A glutamate projects from a short helix of SecB, with proline, valine and leucine side chains close by. It places a negative charge in a largely hydrophobic site, which runs from a strand near the start of the chain across several helical stretches. SecB is a bacterial protein-export chaperone, and here it was the target of a 116-residue nanobody.

The target sequence: MSEAQQPQASFQIEKIYVKDISLEIPNAPQAFMQQAQPQVEVQINTASSQFADVYFEVTVSATVTARAEERTLFLAEAVQAGIFSVRNVPTEELDPLLGVACPTILYPYLRETISDLIARGGFPPVLLSAISFEALYMQRLQQRQQQQQQQQQQQQQQGGEGPRIEVAR

The starting nanobody: QVQLQESGGGLVQPGGSLRLSCAASGDVSNILLVGWYRQSPGKQRELVATIFAGGGTRHVYSVKGRFTISRENAKNAWYLQMNSLKPEDTGVYYCHAIMLGTPGSWGQGTQVTVSS

This is the structural model for those sequences.
């Protein structure tokens, strides 16, 4: 039996790109006459997918909606993407790399894209707040554990323990 | 490439405490996460705890509440504080770093033995 050396883990950025952007100003030109302070809502989402042996696409998306007095001023959306190569990473560390490290790398690009997009629409730029993707990741882990506990309780109520069911991503 | 060296292992009685250290030499600027792993006799190496570059941590259930991973940026060092040690915690403990753009690194390991 030959002793195998531990292969070295590698993690690299292969490409960073804007996958999708949109800007809508449905009430132009009247939206530019609005004097009330706008209310801005921001939604951030992340996703990842493996599209080849060691290659993953990770996305961070933002949806920014600005309203004043029940009128939409603009809707801006952007999907920031990156391709990452990941080799010889312990299984337990792949999910946090894709869920924390990759979005953290991509987020400054998304912030610039959203700010630039809104400014091109003739509005003051929106500066997206700092985000802890570590905190978001841990929150998702807790939600996944709670869903597993609820499924186990439902199986026990229906006549006994069933096998553990993997939680959706 | 980063070189990692664990220290702080030893013989301790059940219920005792140890603090493991993982010291890095070389350029640590691109570390994305550090994990502590352990390998008990006859078993595979298993994750114990992870710390992200931003400071967030996670621990496996078997050590939650007893072990704490941490980092000291000024010294380029990571720690595993192990309290309420049990015989089943016996093993070789390794630190592992994943880095952006350069190969990841394992330390050589430090032995922890929990017995009376």
């Amino acid at each position: 039996m030959s002793e195998a050396q531990q292969p070295q883990a590698s993690f690299q950025i292969e490409k960073i790109y804007v996958k999708d952007i949109s800007l809508e100003i449905p009430n132009a030109p009247q939206a530019f006459m609005q004097q009330a302070q706008p209310q801005v809502e921001v939604q951030i989402n992340t996703a990842s997918s493996q599209f080849a042996d060691v290659y993953f696409e990770v996305t961070v998306s933002a949806t920014v909606t600005a309203r004043a007095e029940e009128r939409t001023l603009f809707l801006a959306e952007a999907v920031q993407a990156g391709i990452f190569s990941v080799r010889n990473v312990p299984t337990e560390e792949l999910d946090p790399l894709l869920g924390v490290a990759c979005p953290t790398i991509l987020y400054p690009y998304l912030r610039e894209t959203i700010s630039d997009l809104i400014a091109r629409g003739g509005f003051p730029p929106v500066l997206l707040s700092a985000i802890s993707f570590e905190a978001l990741y841990m929150q998702r882990l807790q939600q996944r554990q709670q869903q597993q506990q609820q499924q186990q309780q439902q199986q026990q109520q229906q006549g006994g323990e069933g096998p553990r069911i993997e939680v959706a991503r | 490439q980063v070189q990692l060296q664990e220290s702080g292992g030893g013989l301790v009685q059940p219920g005792g405490s140890l603090r493991l250290s993982c010291a890095a030499s070389g350029d640590v600027s691109n570390i994305l996460l550090v994990g502590w792993y352990r390998q008990s006799p006859g078993k595979q190496r298993e994750l114990v705890a992870t710390i992200f570059a931003g400071g967030g941590t996670r621990h496996v259930y078997s050590v939650k509440g007893r072990f704490t991973i941490s980092r000291e940026n000024a010294k380029n060092a990571w720690y595993l504080q192990m309290n309420s040690l049990k015989p089943e915690d016996t093993g070789v403990y390794y630190c592992h770093a994943i880095m952006l753009g350069t190969p990841g690194s394992w330390g050589q390991g430090t032995q922890v033995t929990v017995s009376s």

All structures and outcomes here are model predictions, and none has been checked by experiment. Residues are numbered sequentially along each chain, without an antibody numbering scheme. Each round changed the parent sequence, meaning the best design up to that point, and was compared with it.

In the starting model, the glutamate, SecB's Glu93, accepted a hydrogen bond from the nanobody's framework residue Tyr37. The nanobody's CDR1 rested against SecB's Leu97 and its neighbors, while CDR2 reached toward the target helix carrying Glu134. CDR3 made backbone hydrogen bonds with the target strand at Ala9 and Phe11.

The first round combined Leu32→Tyr in CDR1 with Thr102→Ser in CDR3, and predicted affinity fell sharply. Leu32 had nestled against SecB's Phe11, Leu97 and Ala101. Tyrosine kept Phe11 and Ala101 but traded Leu97 for Ile105, while the binder's position 102 only grazed the target's Ala9 in either form. A long ring with a polar tip may suit this hydrophobic patch less well than leucine, though the two changes were not separated.

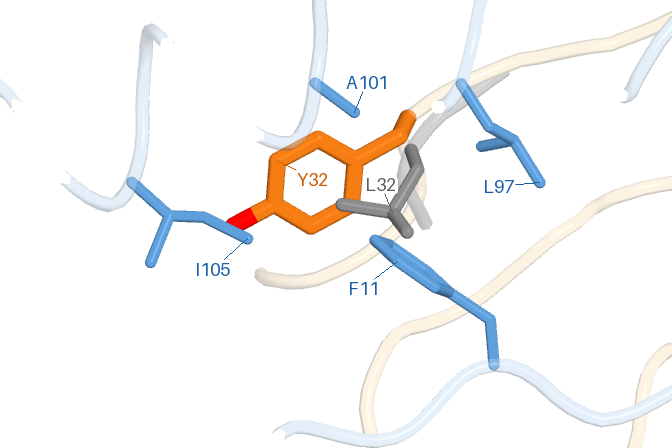
Leu32→Tyr beside SecB's Phe11, Leu97, Ala101 and Ile105, with the old side chain in gray, the new one in orange and target residues in blue. Dashes in these pictures mark polar contacts in a single prediction; the text counts only contacts that most of the models share.

Next came Leu33→Lys with Thr102→Trp, a pair expected to give a much weaker binder. Leu33 in CDR1 had lain against the target's Glu93 and Leu97. A lysine near a glutamate might seem attractive, but the variant could not be placed on SecB with confidence. Burying a charge beside the target's Leu97 could have been costly, as could fitting a bulky tryptophan into the CDR3 loop.

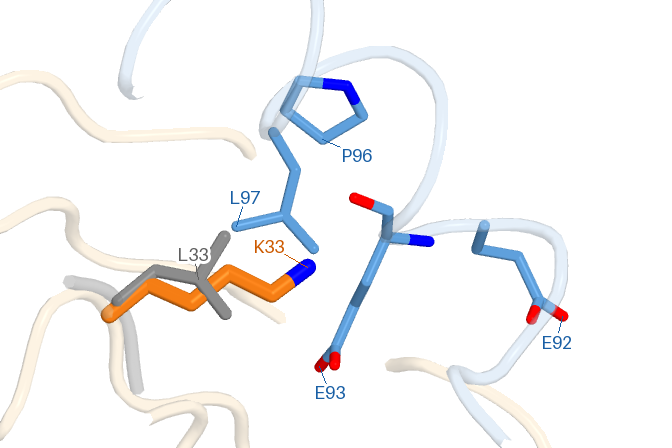
Leu33→Lys, overlaid on the parent's pose, near SecB's Glu92, Glu93, Pro96 and Leu97.

Gly35→Ser, made alone in CDR1, was expected to enhance affinity. Glycine had hardly reached SecB's Glu93, whereas serine donated a hydrogen bond to it. A carboxylate covered by a binder gives up contact with water, and a small hydroxyl can compensate without taking much room, which probably explains the gain. Elsewhere, the nanobody's Trp106 met the target's Gln6, and its Arg58 left the target's Met138. Ser35 joined the parent sequence.

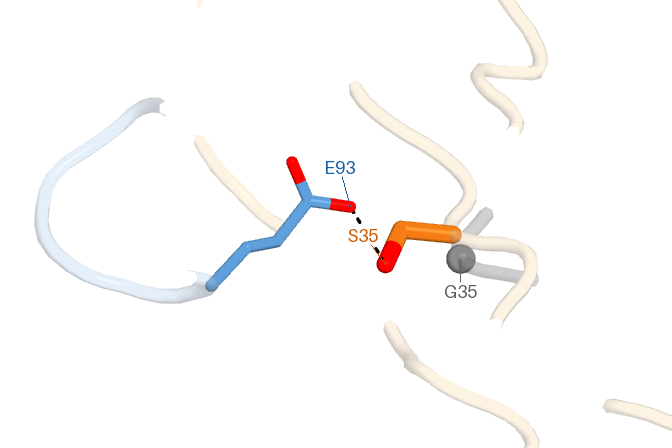
Gly35→Ser next to SecB's Glu93.

With Ser35→Lys and Gly104→Tyr together, predicted affinity dropped steeply. The parent's Ser35 had bonded to SecB's Glu93, and the backbone of its Gly104, in CDR3, had paired with SecB's Ala9. No reliable binding mode emerged for the variant, so its contacts could not be read. Both changes added considerable bulk, and this round alone could not say which mattered.

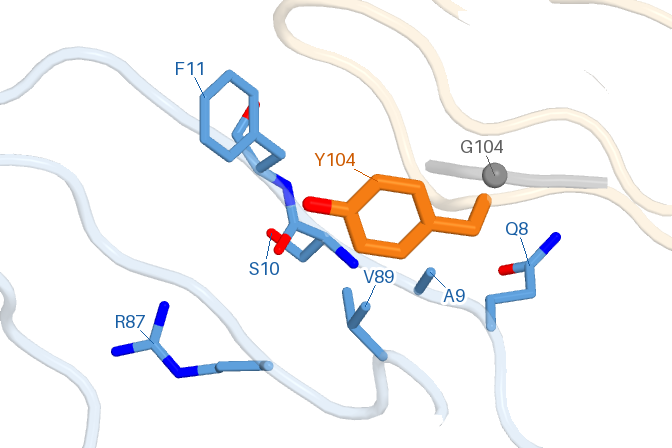
Gly104→Tyr, superimposed on the parent's pose, near SecB's Gln8, Ala9, Ser10, Phe11, Arg87 and Val89.

Gly104→Tyr was then paired with Met99→Phe, also in CDR3, and the combination was computed to be favorable. Tyr104 preserved the backbone bond to SecB's Ala9, and Phe99, like the methionine, only brushed SecB's Phe11. The new contacts lay elsewhere: the binder's Ile98 met the target's Phe11, Ser105 bonded to the target's Gln8, and the Gly55 backbone bonded to the target's Glu134. The rings may have steadied the loop, but neither could be credited alone. Both were carried forward, and the tolerance for Tyr104 made Lys35 the likelier problem in the previous round.

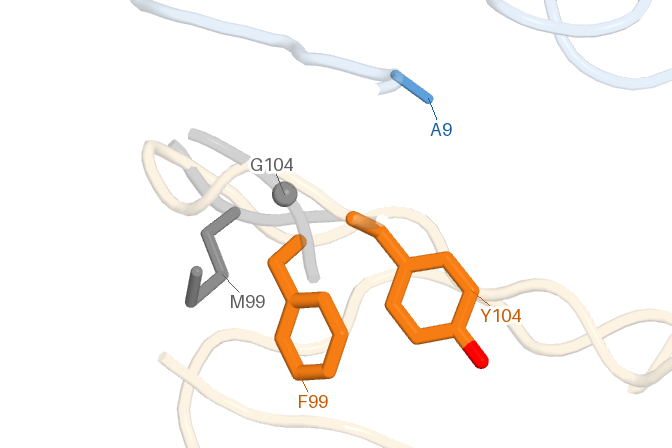
Gly104→Tyr and Met99→Phe, shown with SecB's Ala9.

The single change Ile98→Ser was expected to reduce affinity greatly. From CDR3, isoleucine had touched SecB's Phe11, Val89, Glu93 and Leu97, bridging the strand and the helix. Serine kept Leu97 and formed a hydrogen bond to Glu93, but it no longer reached Phe11 or Val89, and the binder's Ser35 lost its own bond to the glutamate. An exchange of hydrogen-bond donors was apparently poor compensation for the missing hydrophobic bulk.

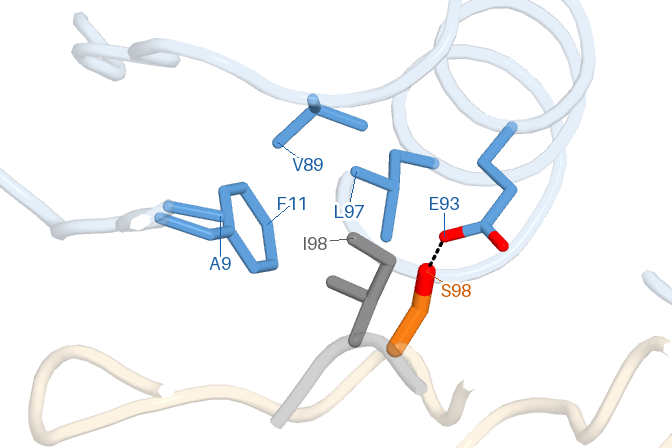
Ile98→Ser among SecB's Ala9, Phe11, Val89, Glu93 and Leu97.

A variant carrying Leu33→His and Leu100→Tyr was predicted to be a far weaker binder. Histidine stayed against SecB's Pro96 and made a hydrogen bond to Glu93, while the binder's His96 lost its bond to that glutamate. In CDR3, Tyr100 touched the same target residues as leucine had, Phe11, Ile13 and Ile105, but the neighboring Ile98 came away from Phe11. Either change, each putting a polar ring in place of a leucine, could have contributed.

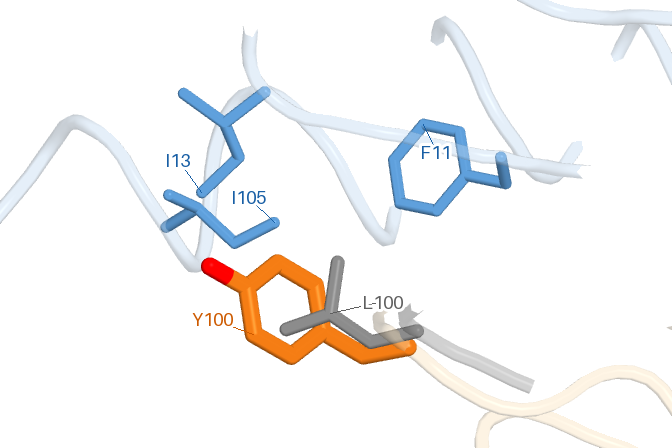
Leu100→Tyr against SecB's Phe11, Ile13 and Ile105.

Leu100→Phe on its own also sent predicted affinity sharply down. Phenylalanine retained the contacts with SecB's Phe11, Ile13 and Ile105, yet the binder's Ile98 again lost Phe11. Since this ring has no hydroxyl, polarity could not be the explanation. The result suggested that the pocket preferred the branched shape of leucine, and that a flat ring disturbed the packing next door.

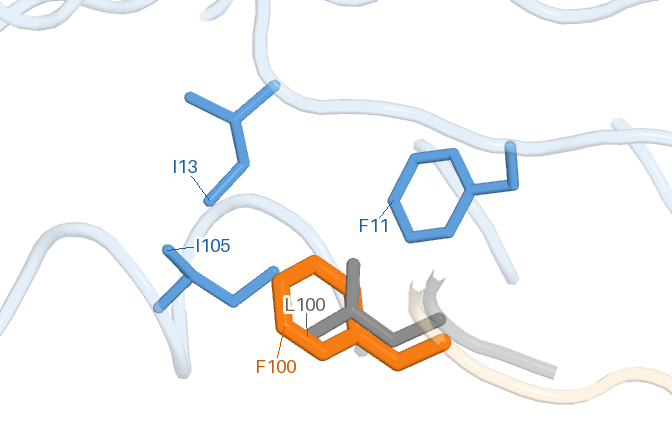
Leu100→Phe with SecB's Phe11, Ile13 and Ile105.

The following round made Ser35→Gly and Tyr104→Trp, which were computed to be unfavorable together. Tryptophan kept the backbone bond to SecB's Ala9 and spread over Ala9, Ser10, Phe11 and Val89. Glycine, however, gave up the bond to the target's Glu93, and the binder's Ser105 lost its bond to the target's Gln8. Removing Ser35 was a plausible cause, given its earlier predicted benefit, although the tryptophan's own effect remained unknown.

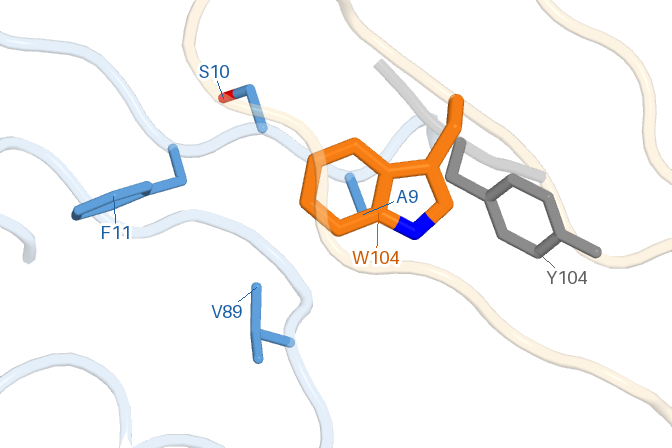
Tyr104→Trp alongside SecB's Ala9, Ser10, Phe11 and Val89.

In CDR2, Phe52→Tyr with His59→Ile left predicted affinity essentially unchanged. Phe52 had rested on SecB's Pro96, Glu134, Tyr137 and Met138, and tyrosine kept all but Tyr137. Position 59 had no lasting contact with the target before or after. The added hydroxyl found no hydrogen-bond partner on SecB, and the parent sequence stayed as it was.

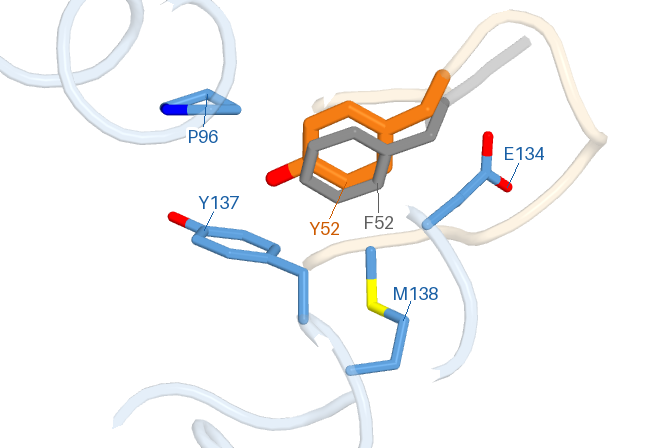
Phe52→Tyr near SecB's Pro96, Glu134, Tyr137 and Met138.

Another CDR2 pair, Phe52→Leu and Arg58→Tyr, was expected to make a stronger binder. Leucine held on to SecB's Pro96, Glu134 and Tyr137 but released Met138. Arg58 had bonded to the backbone of the target's Glu92 and touched Leu141; tyrosine dropped that bond and covered both Met138 and Leu141. The binder's Leu32 and Leu33 also regained the target's Leu97. The changes may have been complementary, with the smaller leucine leaving room for a ring on this hydrophobic helix face. Both entered the parent sequence.

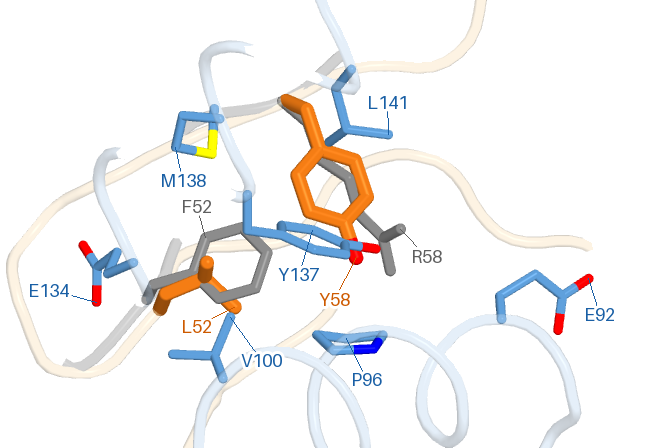
Arg58→Tyr and Phe52→Leu amid SecB's Glu92, Pro96, Val100, Glu134, Tyr137, Met138 and Leu141.

Leu52→Phe and Tyr104→Gly restored two starting residues, and predicted affinity fell a long way. Phenylalanine reached SecB's Val100 and Met138 but lost Tyr137, and the backbones of the binder's Gly55 and Gly56 no longer bonded to the target's Glu134. Gly104 still paired with SecB's Ala9, though the binder's Ile98 lost the target's Phe11. With Tyr58 now present, a second ring may have crowded CDR2, but the change at 104 could also have played a part.

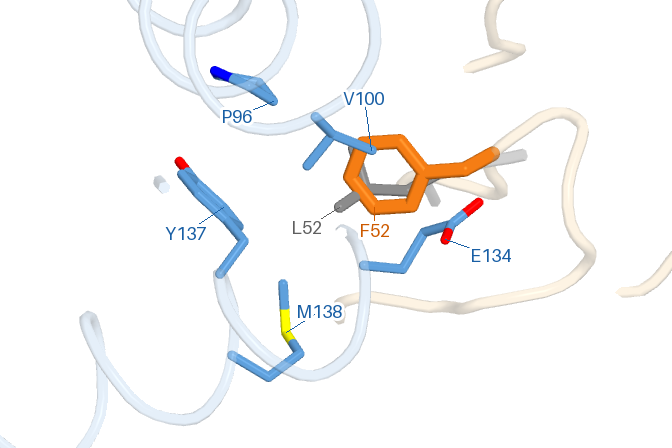
Leu52→Phe beside SecB's Pro96, Val100, Glu134, Tyr137 and Met138.

Tyr58→Ala together with Tyr104→Arg was computed to be strongly unfavorable. Alanine was too short to keep the contacts with SecB's Met138 and Leu141. Arg104 lost the backbone bond to the target's Ala9 and merely skimmed that residue and Gln8. The binder's His96 also stopped packing against the target's Pro90 and Glu93. Both ends of the interface had loosened, so the loss could not be assigned to one change.

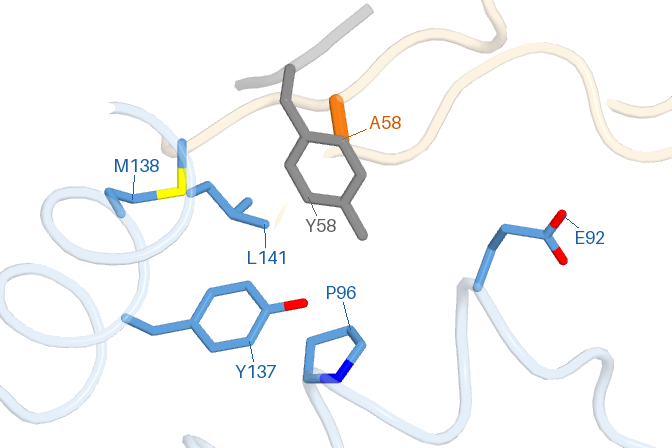
Tyr58→Ala near SecB's Glu92, Pro96, Tyr137, Met138 and Leu141.

For Thr57→Ala with Tyr104→Gly, predicted affinity held about level, and the parent was retained. Position 57 in CDR2 stayed at the fringe of SecB's Met138, and Gly104 maintained the backbone bond to SecB's Ala9. The binder's Ile98 lost the target's Phe11 and Ser105 lost the target's Gln8, at little apparent cost, so such losses alone did not dictate an outcome. Unless Ala57 was compensating, the Tyr104 ring contributed little here. That pointed toward Phe52 as the main trouble when it had accompanied Gly104 two rounds earlier.

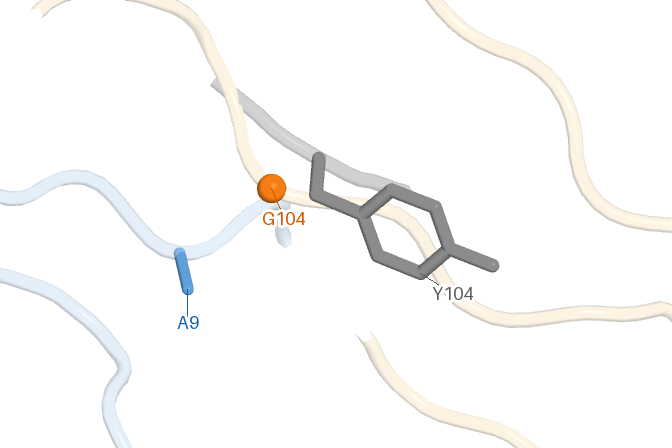
Tyr104→Gly next to SecB's Ala9.

Ser35→Phe was expected to weaken binding substantially. The ring pressed against SecB's Glu93 and Pro96 but could not replace serine's hydrogen bond. Nearby, the binder's Leu32 lost the target's Leu97 and Ala101, and Leu33 lost Glu93. The large side chain seemed to wedge CDR1 away from the helix. Along with the glycine and lysine variants, this suggested a position with room for a small polar group and little more.

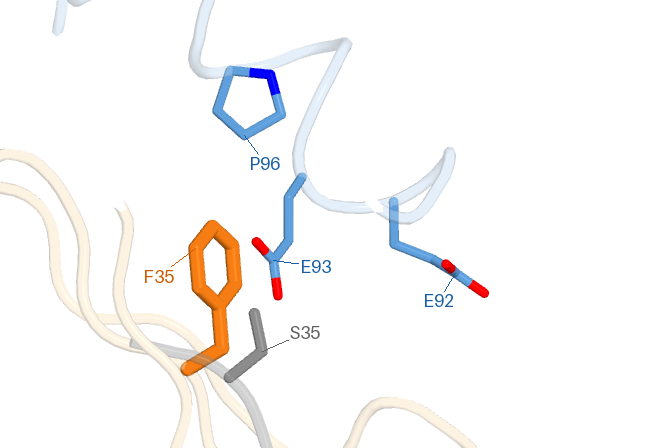
Ser35→Phe by SecB's Glu92, Glu93 and Pro96.

At the base of CDR3, His96→Asn lowered predicted affinity. Histidine had both donated a hydrogen bond to SecB's Glu93 and packed against Pro90 and Glu93. Asparagine kept the bond but not the packing, and the binder's Leu33, Leu52 and Ile98 each let go of a hydrophobic partner. The histidine ring therefore seemed to supply a useful surface as well as a donor.

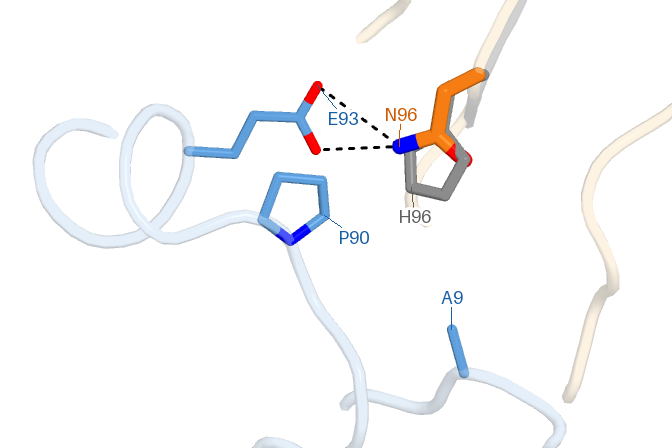
His96→Asn with SecB's Ala9, Pro90 and Glu93.

Ile98→Tyr was expected to yield a much weaker binder. Tyrosine still touched SecB's Val89, Glu93 and Leu97 and added a hydrogen bond to Glu93, but it lost Phe11. The binder's His96, meanwhile, gave up both its bond to the glutamate and its contact with the target's Pro90. As with serine at this position, a new donor appeared to displace an existing one while spoiling isoleucine's hydrophobic fit.

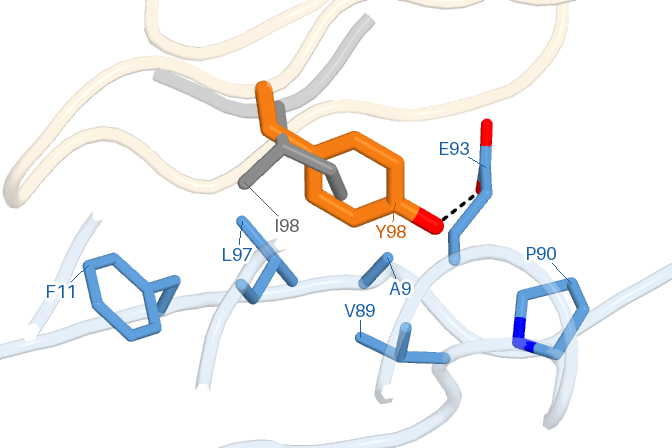
Ile98→Tyr among SecB's Ala9, Phe11, Val89, Pro90, Glu93 and Leu97.

Combining Leu32→Trp with Gly101→Phe brought a large fall in predicted affinity. Of leucine's target partners, Phe11, Leu97 and Ala101, tryptophan kept only Ala101. In CDR3, Phe101 touched SecB's Ile13 but lost the backbone pairing that glycine had made with Phe11. The nanobody shifted on the target, and its Tyr37 no longer bonded to SecB's Glu93. Either bulky replacement might have forced the move.

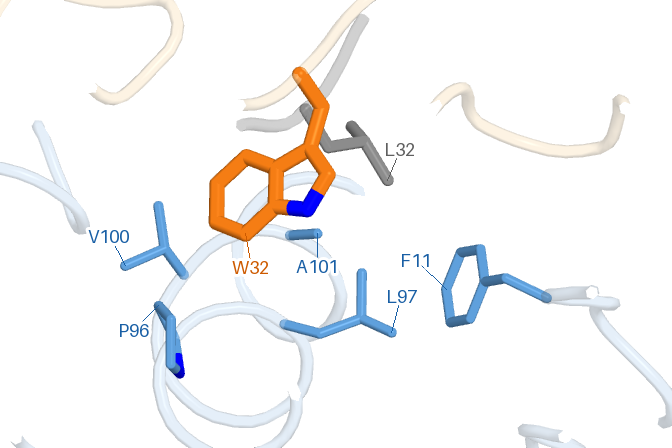
Leu32→Trp near SecB's Phe11, Pro96, Leu97, Val100 and Ala101.

The best design overall was the parent sequence established in round eleven, carrying Gly35→Ser, Phe52→Leu, Arg58→Tyr, Met99→Phe and Gly104→Tyr. It was expected to be a much stronger binder than the starting nanobody, and its interface was modelled with confidence.

Its sequence: QVQLQESGGGLVQPGGSLRLSCAASGDVSNILLVSWYRQSPGKQRELVATILAGGGTYHVYSVKGRFTISRENAKNAWYLQMNSLKPEDTGVYYCHAIFLGTPYSWGQGTQVTVSS

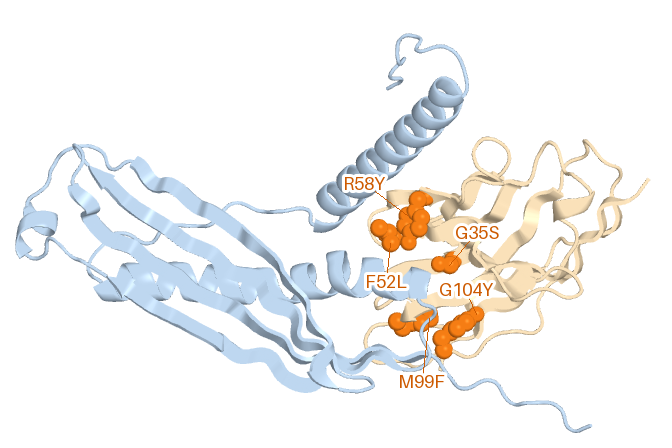
The whole final complex, with SecB in pale blue, the nanobody in pale orange and the side chains that differ from the start as orange spheres.

The predictions favored a binder that surrounded SecB's Glu93 with well-fitted hydrogen-bond donors: a small serine at 35, the framework tyrosine at 37 and a histidine at 96, whose ring also met the target's Pro90. Over the hydrophobic surface around SecB's Phe11, Ile13, Leu97 and Ile105, they favored branched aliphatic side chains. The evidence was clearest for the binder's Ile98 and Leu100, while Leu32 and Leu33 were only replaced in paired changes. In CDR2, the preferred pairing was a compact Leu52 with an aromatic Tyr58 over the target's Met138 and Leu141, alongside a glycine-rich turn whose backbone bonded to the target's Glu134. Along the target strand, the best design kept backbone bonds from its residues 101 and 104 to Phe11 and Ala9, with glycine at 101 and either tyrosine or glycine workable at 104.

The models argued against bulk at binder position 35, rings at 32, 98 or 100, and lysines placed close to SecB's Glu93, though the lysines and the rings at 32 were never tried alone. They also disfavored trading a snug hydrophobic contact for another hydrogen bond to that glutamate, which tended to cost a bond the binder already had.